# A nanobody against the helical face of a DUF3574 protein

A histidine stood out on the helical face of the target, a DUF3574 domain-containing protein from Bacteroidota: three aromatic side chains of the starting nanobody gathered around it. All structures and binding changes here came from a computational model judging predicted interfaces, and none was measured.

Target sequence: MKKNIYRILPVLFCIALASCATYQRSDLFFGRDIPDGGQVSEQQWKAFSDSVISHFFPEGYTEWNADGRWKDTKTKVTITEPTKVATFFGKPSKQRDVALDSIAQLYIRRFRQQSVLRSDSKTNVQFISKTQ

Starting nanobody: EVQLVESGGGLVQPGGSLTLSCAASGSSFSFNFMAWYRQAPGKKRELVAGIFLDGSTLYMDSVKGRFTISRDNAKNSVYLQMNSLRAEDTAVYYCAALRLSDDDASFYWGQGTLVTVSS

Folding the sequences together gives this model.
Amino acid sequence: MKKNIYRILPVLFCIALASCATYQRSDLFFGRDIPDGGQVSEQQWKAFSDSVISHFFPEGYTEWNADGRWKDTKTKVTITEPTKVATFFGKPSKQRDVALDSIAQLYIRRFRQQSVLRSDSKTNVQFISKTQ
Amino acid sequence: EVQLVESGGGLVQPGGSLTLSCAASGSSFSFNFMAWYRQAPGKKRELVAGIFLDGSTLYMDSVKGRFTISRDNAKNSVYLQMNSLRAEDTAVYYCAALRLSDDDASFYWGQGTLVTVSS
Repeated sequence: MKKNIYRILPVLFCIALASCATYQRSDLFFGRDIPDGGQVSEQQWKAFSDSVISHFFPEGYTEWNADGRWKDTKTKVTITEPTKVATFFGKPSKQRDVALDSIAQLYIRRFRQQSVLRSDSKTNVQFISKTQ
Repeated sequence: EVQLVESGGGLVQPGGSLTLSCAASGSSFSFNFMAWYRQAPGKKRELVAGIFLDGSTLYMDSVKGRFTISRDNAKNSVYLQMNSLRAEDTAVYYCAALRLSDDDASFYWGQGTLVTVSS
């Protein structure tokens, strides 16, 4: 009779581990306006993405174009900034956090940015393959 | 041609210290980022510590407080002071350097230097 408790505990432990080991989606938002005028060009972005981002994430990532928008509180004008977004899926880890931080810090220094926004969310991931 | 040459690896007892050095040659420019990576047997290569051109640093959590990265821009060199060494620090350590310019974005790698922490 108490052996069923030990069978339940392994099942609950596996469920708890699966819940704690969920996949993470991370987005990095790269504003392309450069202080004192100019913008990060498509050529400059390609060099950064192909070298820096691909170095830290050789398994892959997705990038897309966006616009950052906000209202300047003094002038009341809406500002629009061209933005590159890179999206990364993976299991949370300290190595992954260091990689994401390194990418952001390299971009900030190269293009004199104040910051790179990082957004994280828990998610489920599966690759859907061709059926046989 | 850019070449990175590491030195300072060796055998050390737990709790001991080593200083790794890496000198870059064949470059007329400074690197935006220089770093130490390590690879233990059967494991993926991982970033240990990095240093930016402005001297700001980052560290893997497991080495914070024990390892110190520094650079000498005049010598195009990067150093890793490793203190309070543990068996899990045993690995081949690789120097890396990154150049970012309008026309180029390249990582350069050294040959590696073995660090063994064993009694």

Residues were numbered sequentially along each chain, without an antibody numbering scheme. The histidine was target His55, and its partners were binder Tyr37, Phe107 and Trp109. Each step mutated the parent sequence, meaning the best design up to that point.

## CDR2 and the tip of CDR3

Step 1, D54Y, replaced a CDR2 aspartate that formed a salt bridge with target Arg109. Predicted affinity decreased, and the mutation was dropped. The variant could not be placed reliably on the target, so the loss of the charge pair was only a plausible cause.

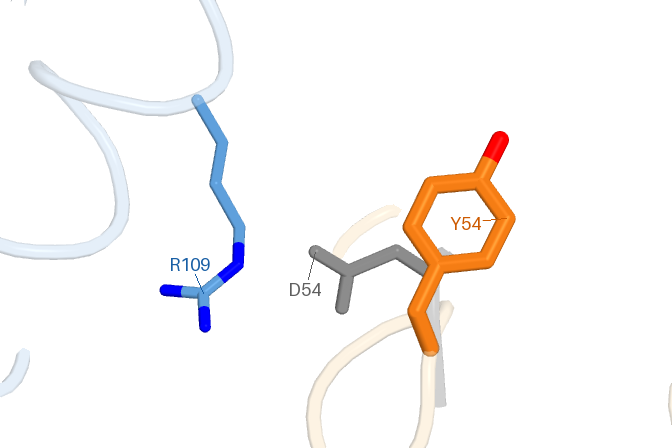
D54Y beside target Arg109, with the old side chain in gray, the new one in orange and target residues in blue. In every panel, a dashed line is a polar contact in that particular model; a bond that most other predictions lack is treated as absent in the text.

Step 2, D103N, neutralized a CDR3 aspartate that had no lasting contact with the target. Predicted binding was essentially unchanged, and the parent sequence stayed. Asn103 formed a hydrogen bond to target Gln43, which may have been worth little more than the bonds to water it replaced.

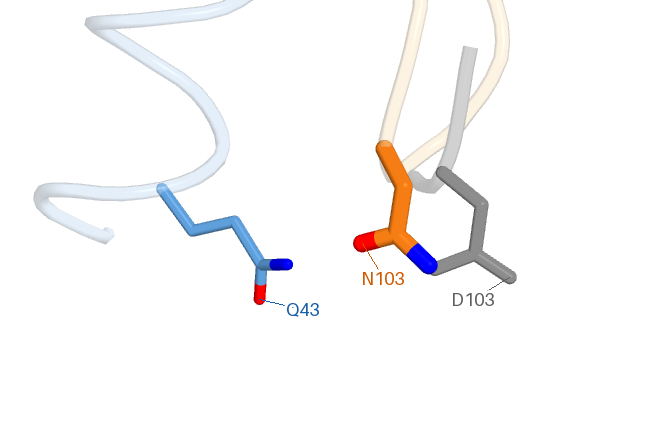
D103N shown with target Gln43.

## CDR1

In step 3, F33Y added a hydroxyl to a binder ring that rested on target Leu106. The mutation was predicted to improve binding and entered the parent sequence. Tyr33 kept that contact and also reached target Phe56. Elsewhere, framework Met60 settled against target Lys94, Gln95 and Val98, while binder Ala105 lost its backbone hydrogen bond to target Ser51. The longer side chain probably covered the hydrophobic patch more fully and may have adjusted how the nanobody sat.

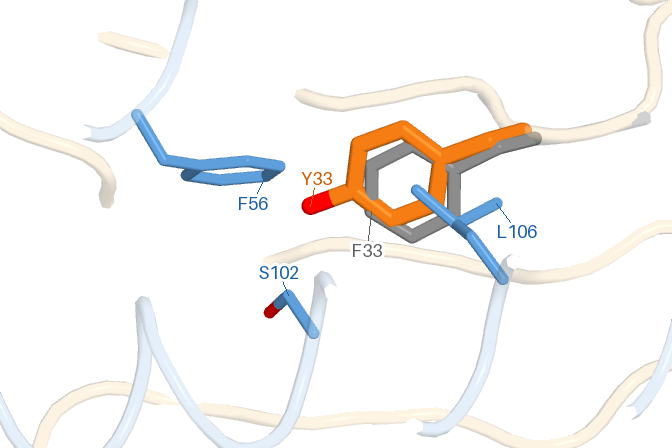
F33Y among target Phe56, Ser102 and Leu106.

## CDR3 along the target helix bearing Gln44 and His55

Step 4 combined N32D+D102E+D103G. Asn32 in CDR1 and Asp103 in CDR3 had no stable partners, whereas binder Asp102 made a hydrogen bond to target Gln44 and a salt bridge to target Arg110. The calculation disfavored the set, and it was discarded. Glu102 retained both interactions, Asp32 remained unengaged, and Gly103 only grazed target Gln43, Gln44 and Ala47. Binder Ala105 even regained its bond to target Ser51, so the contacts did not explain the decline.

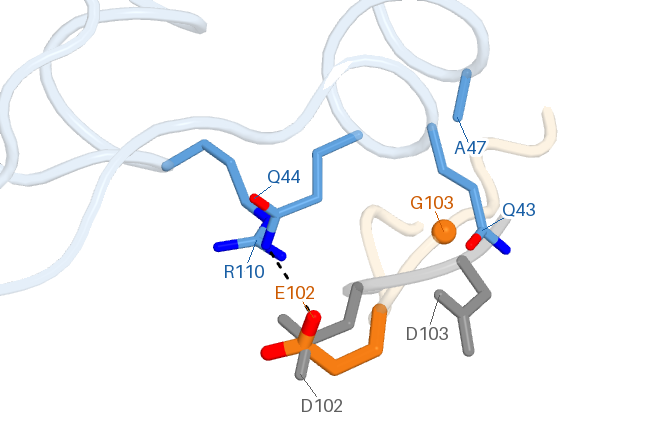
D102E+D103G near target Gln43, Gln44, Ala47 and Arg110.

Step 5, F107Y, altered the CDR3 phenylalanine lying against target Ser51 and His55. Predicted affinity decreased sharply, and Phe107 was retained. No dependable binding geometry emerged. The added hydroxyl may have been hard to accommodate against the helix, but there were no contacts to confirm this.

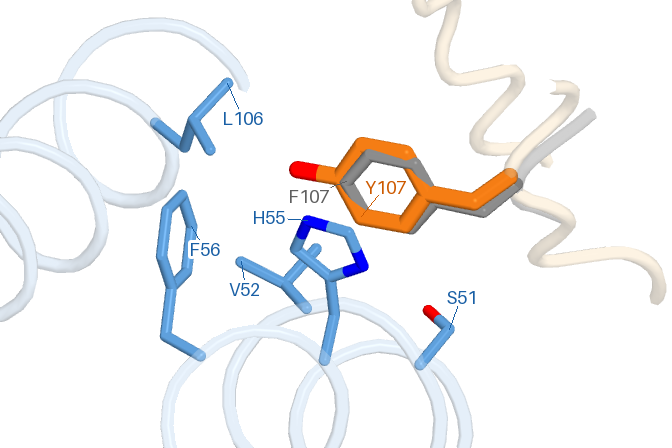
F107Y with target Ser51, Val52, His55, Phe56 and Leu106.

Step 6 made D102E alone, lengthening the binder acid that linked target Gln44 and Arg110. It was predicted to impair binding and was not kept. Glu102 made only marginal contact with either partner, and binder Leu100 came away from target Phe48. Since the charge was unchanged, the extra methylene probably disturbed the fit of the loop, as it might also have done in step 4.

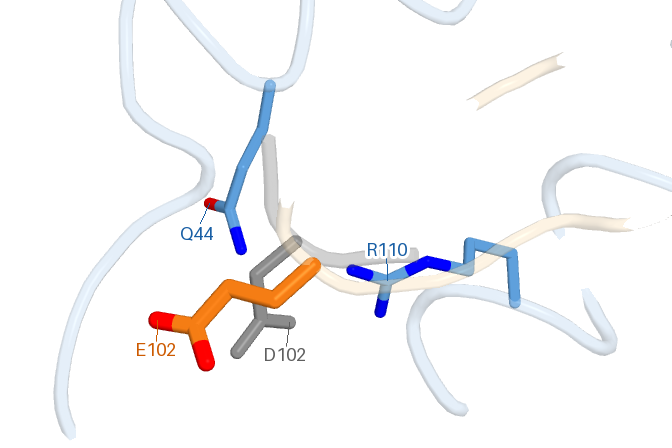
D102E alongside target Gln44 and Arg110.

With F107L, step 7 exchanged the binder ring on target Ser51 and His55 for a branched aliphatic group. The calculation strongly disfavored it, leaving the parent sequence as it was. The complex was too uncertain for contacts to be read, though the result suggested that hydrophobicity alone did not satisfy this position.

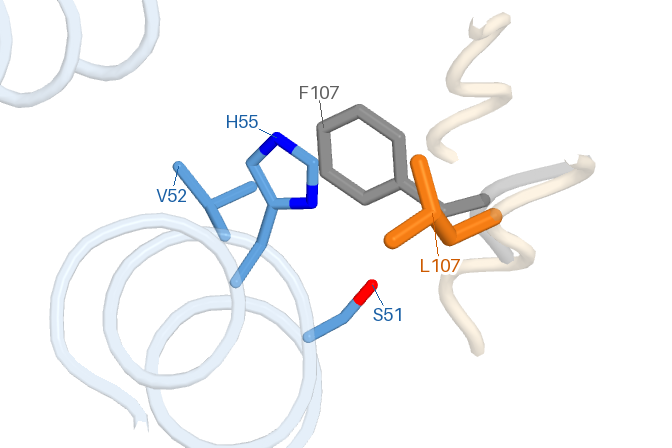
L107 and the original ring in F107L, next to target Ser51, Val52 and His55.

## The loops around target Arg109 and Arg110

Step 8 introduced S56Y+S101G+D103N. In CDR2, Ser56 had a hydrogen bond to target Arg109; in CDR3, Ser101 brushed target Arg110 and Asp103 had no regular partner. Together the mutations were predicted to boost binding, and all three were carried forward.

Binder Tyr56 now hydrogen-bonded to target Asp101, the backbone of binder Gly101 bonded to target Arg110, and Asn103 leaned on target Gln43. Binder Asp54 and Leu58 gained packing against target Arg109 and Val98, respectively. Binder Asp102 traded its earlier hydrogen bond and its salt bridge for a backbone bond to target Gln44, and Leu100 lost contact with target Phe48. Glycine's flexibility may have let the loop present its backbone more easily, but no single mutation could be credited.

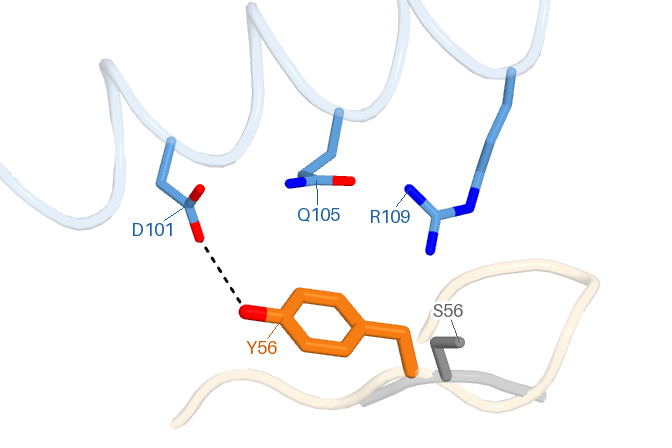
S56Y with target Asp101, Gln105 and Arg109.

## CDR3 over the hydrophobic patch

Step 9 was L100N+N103L+F107V, at binder positions that touched target Arg110, Gln43 and His55, respectively. Predicted affinity fell steeply, and the set was rejected. Asn100 lay against target Phe48 and Val52, while Leu103 and Val107 kept their predecessors' partners. Binder Leu47 gained contacts with target Gln95 and Val98, and Tyr56 with target Gln105, but Met60 lost its framework packing. A polar amide on a nonpolar surface was one likely cost, inseparable here from the other two mutations.

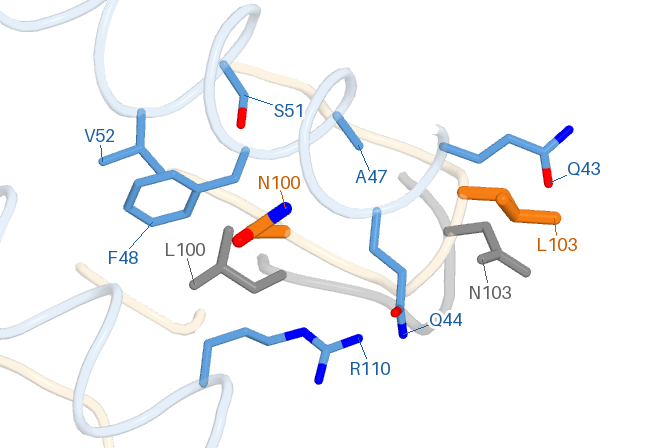
L100N+N103L with target residues including Gln43, Phe48, Val52 and Arg110.

In step 10, L98Q replaced the CDR3 leucine seated on target Val52 and Leu106. This was predicted to diminish binding greatly, so Leu98 stayed. Gln98 merely skimmed those residues and target Arg110. Binder Phe107 picked up target Val52, but Met60 again parted from target Lys94, Gln95 and Val98. Glutamine probably paid to shed water without finding a hydrogen-bond partner on this oily patch.

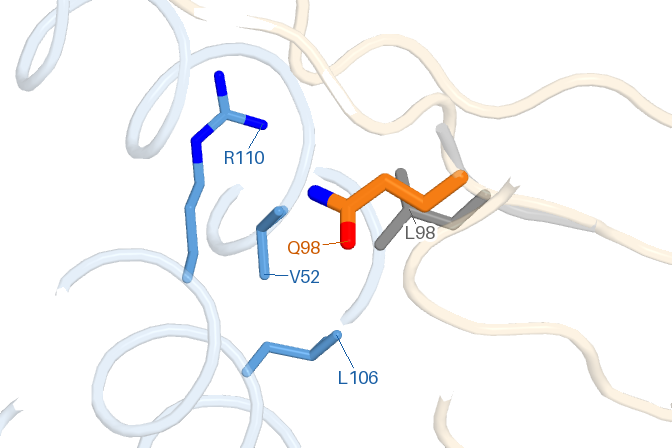
L98Q facing target Val52, Leu106 and Arg110.

## The CDR2 and CDR3 flanks

Step 11 applied D54I+D104G+F107Y. Binder Asp54 had packed and paired its charge with target Arg109, Asp104 had lightly met target Ala47, and Phe107 had rested on target His55. The combination was heavily disfavored by the calculation and set aside.

Ile54 lay against target Gln105 and Arg109 with no salt bridge, and Gly104 made faint contact with target Ala47 and Ser51. Tyr107 stayed on His55 and bonded to the backbone of target Ser51, a residue that binder Ala105 now also pressed against. Binder Tyr33, Phe52 and Leu58 lost packing with target Phe56, Arg109 and Ser102, respectively. Replacing Asp54 and introducing Tyr107 had each lowered predicted affinity before, so both may have contributed.

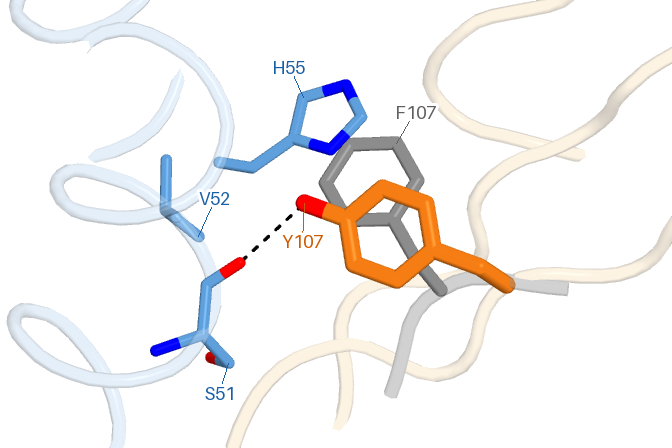
F107Y beside target Ser51, Val52 and His55.

Step 12, Y56H, changed the CDR2 tyrosine that hydrogen-bonded to target Asp101. Predicted affinity held about level, and the parent sequence kept tyrosine. Binder His56 lacked that bond and only just reached target Arg109, which suggested that the bond had contributed little.

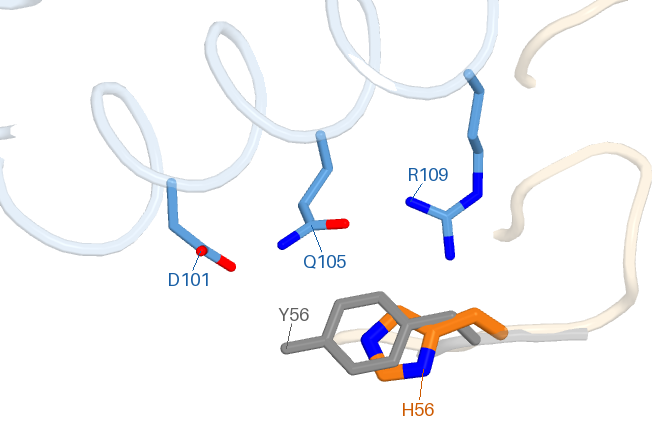
Y56H near target Asp101, Gln105 and Arg109.

## CDR3 between target Arg110 and His55

Step 13 brought together L98I+D102L+F107Q. Binder Leu98 had covered target Val52 and Leu106, Asp102 had made backbone hydrogen bonds with target Gln44 and Arg110, and Phe107 had contacted target His55. The trio was predicted to impair binding severely and went no further. Without a trustworthy model of the complex, the loss could not be traced to the altered branching, the removed charge or the new amide.

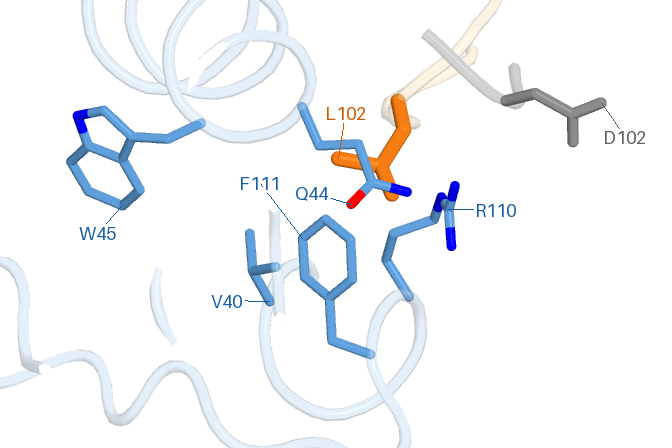
D102L, with the variant laid onto the parent's pose, among target Val40, Gln44, Trp45, Arg110 and Phe111.

In step 14, G101E put an acidic side chain on the binder glycine whose backbone bonded to target Arg110. Predicted affinity decreased, and glycine was kept. Glu101 preserved the backbone bond, and binder Asp102 recovered its salt bridge with Arg110, so the contacts offered no explanation. Reduced backbone freedom or repulsion within an already acidic loop might have been responsible.

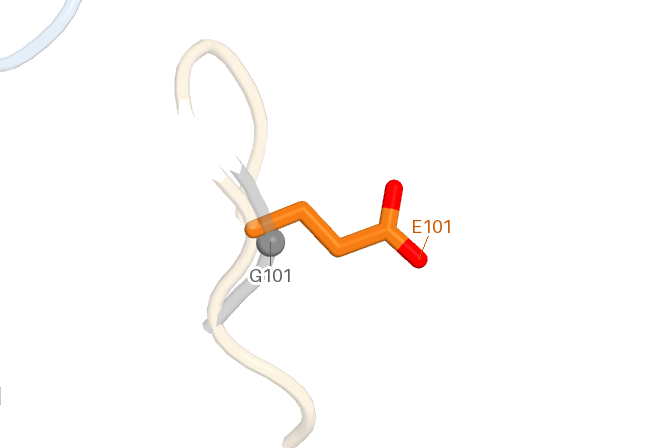
G101E, with no target residue close enough to be drawn.

Step 15, L98W, enlarged the binder side chain that sat on target Val52 and Leu106. The calculation showed no clear preference, and leucine remained. Trp98 spread across target Val52, His55 and Phe56. Binder Tyr33 left target Phe56 to pack and hydrogen-bond with target Ser102, binder Tyr56 met target Gln105, and Ala105 lost its backbone bond to target Ser51. Gains and losses appeared to cancel. Taken with L98Q, this suggested that the position tolerated bulk more readily than polarity.

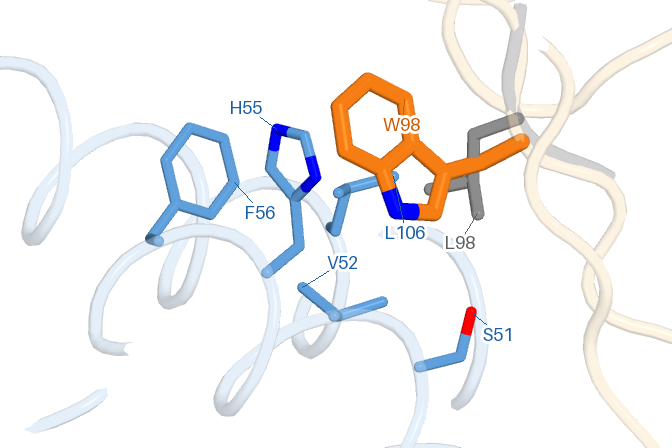
L98W with target Ser51, Val52, His55, Phe56 and Leu106.

Step 16, F107D, substituted a short carboxylate for the CDR3 ring resting on target His55. Predicted affinity increased greatly, and the mutation joined the parent sequence. Asp107 still packed against His55 and added a hydrogen bond to it. Framework Leu47 gained a backbone hydrogen bond to target Gln95 and contact with target Val98, while binder Leu98 shifted from target Leu106 to His55.

A carboxylate is a strong acceptor for an imidazole NH, and aspartate probably placed one at a suitable distance. Leucine and valine could offer no such bond, and tyrosine, where it could be modelled, bonded elsewhere. Glutamine, longer and uncharged, had been tried only alongside other mutations.

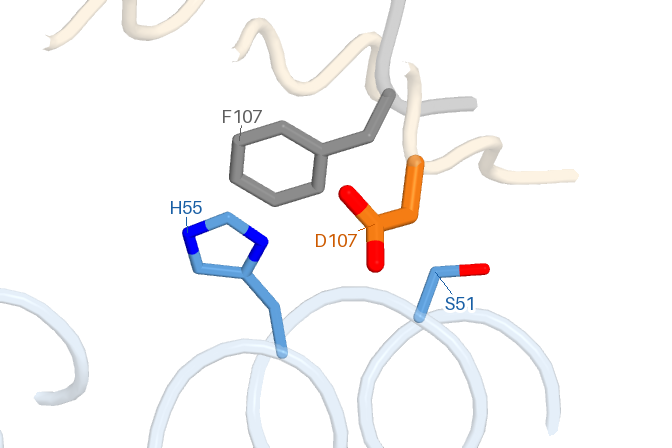
F107D next to target Ser51 and His55.

## The whole interface

The best design carried F33Y+S56Y+S101G+D103N+F107D. It was predicted to bind far better than the starting nanobody, and its interface was modelled with confidence.

Final sequence: EVQLVESGGGLVQPGGSLTLSCAASGSSFSFNYMAWYRQAPGKKRELVAGIFLDGYTLYMDSVKGRFTISRDNAKNSVYLQMNSLRAEDTAVYYCAALRLGDNDASDYWGQGTLVTVSS

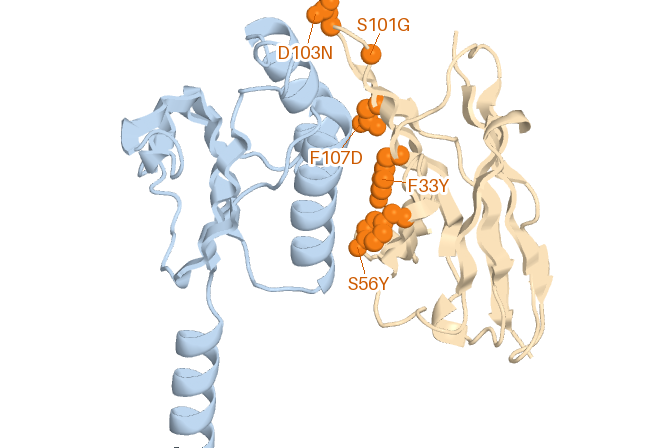
The final complex, with the target in pale blue, the binder in pale orange and side chains that differ from the start as orange spheres.

The predictions favored a hydrophobic center with well-placed polar partners around it. Binder Tyr33, Leu98 and Leu100 covered target Phe48, Val52, Phe56 and Leu106, with binder Phe52 alongside. Tyrosine was preferred to phenylalanine at binder position 33, and position 98 accepted leucine or tryptophan. Target His55 was best served by Asp107 together with framework Tyr37 and Trp109.

At the edges, the favored design kept binder Asp54 opposite target Arg109, and used Gly101, Asp102 and Asn103 for backbone hydrogen bonds to target Arg110, Gln44 and Gln43. Binder Leu47, Leu58, Met60 and Asp61, none of which was varied, engaged the target patch of Lys94, Gln95 and Val98.

In the binder, the predictions argued against glutamine at 98, glutamate at 101 or 102, tyrosine or leucine at 107, and trading Asp54 for a bulky neutral residue. Conservative substitutions were not reliably safe, and an added hydrogen bond or salt bridge did not by itself ensure higher predicted affinity.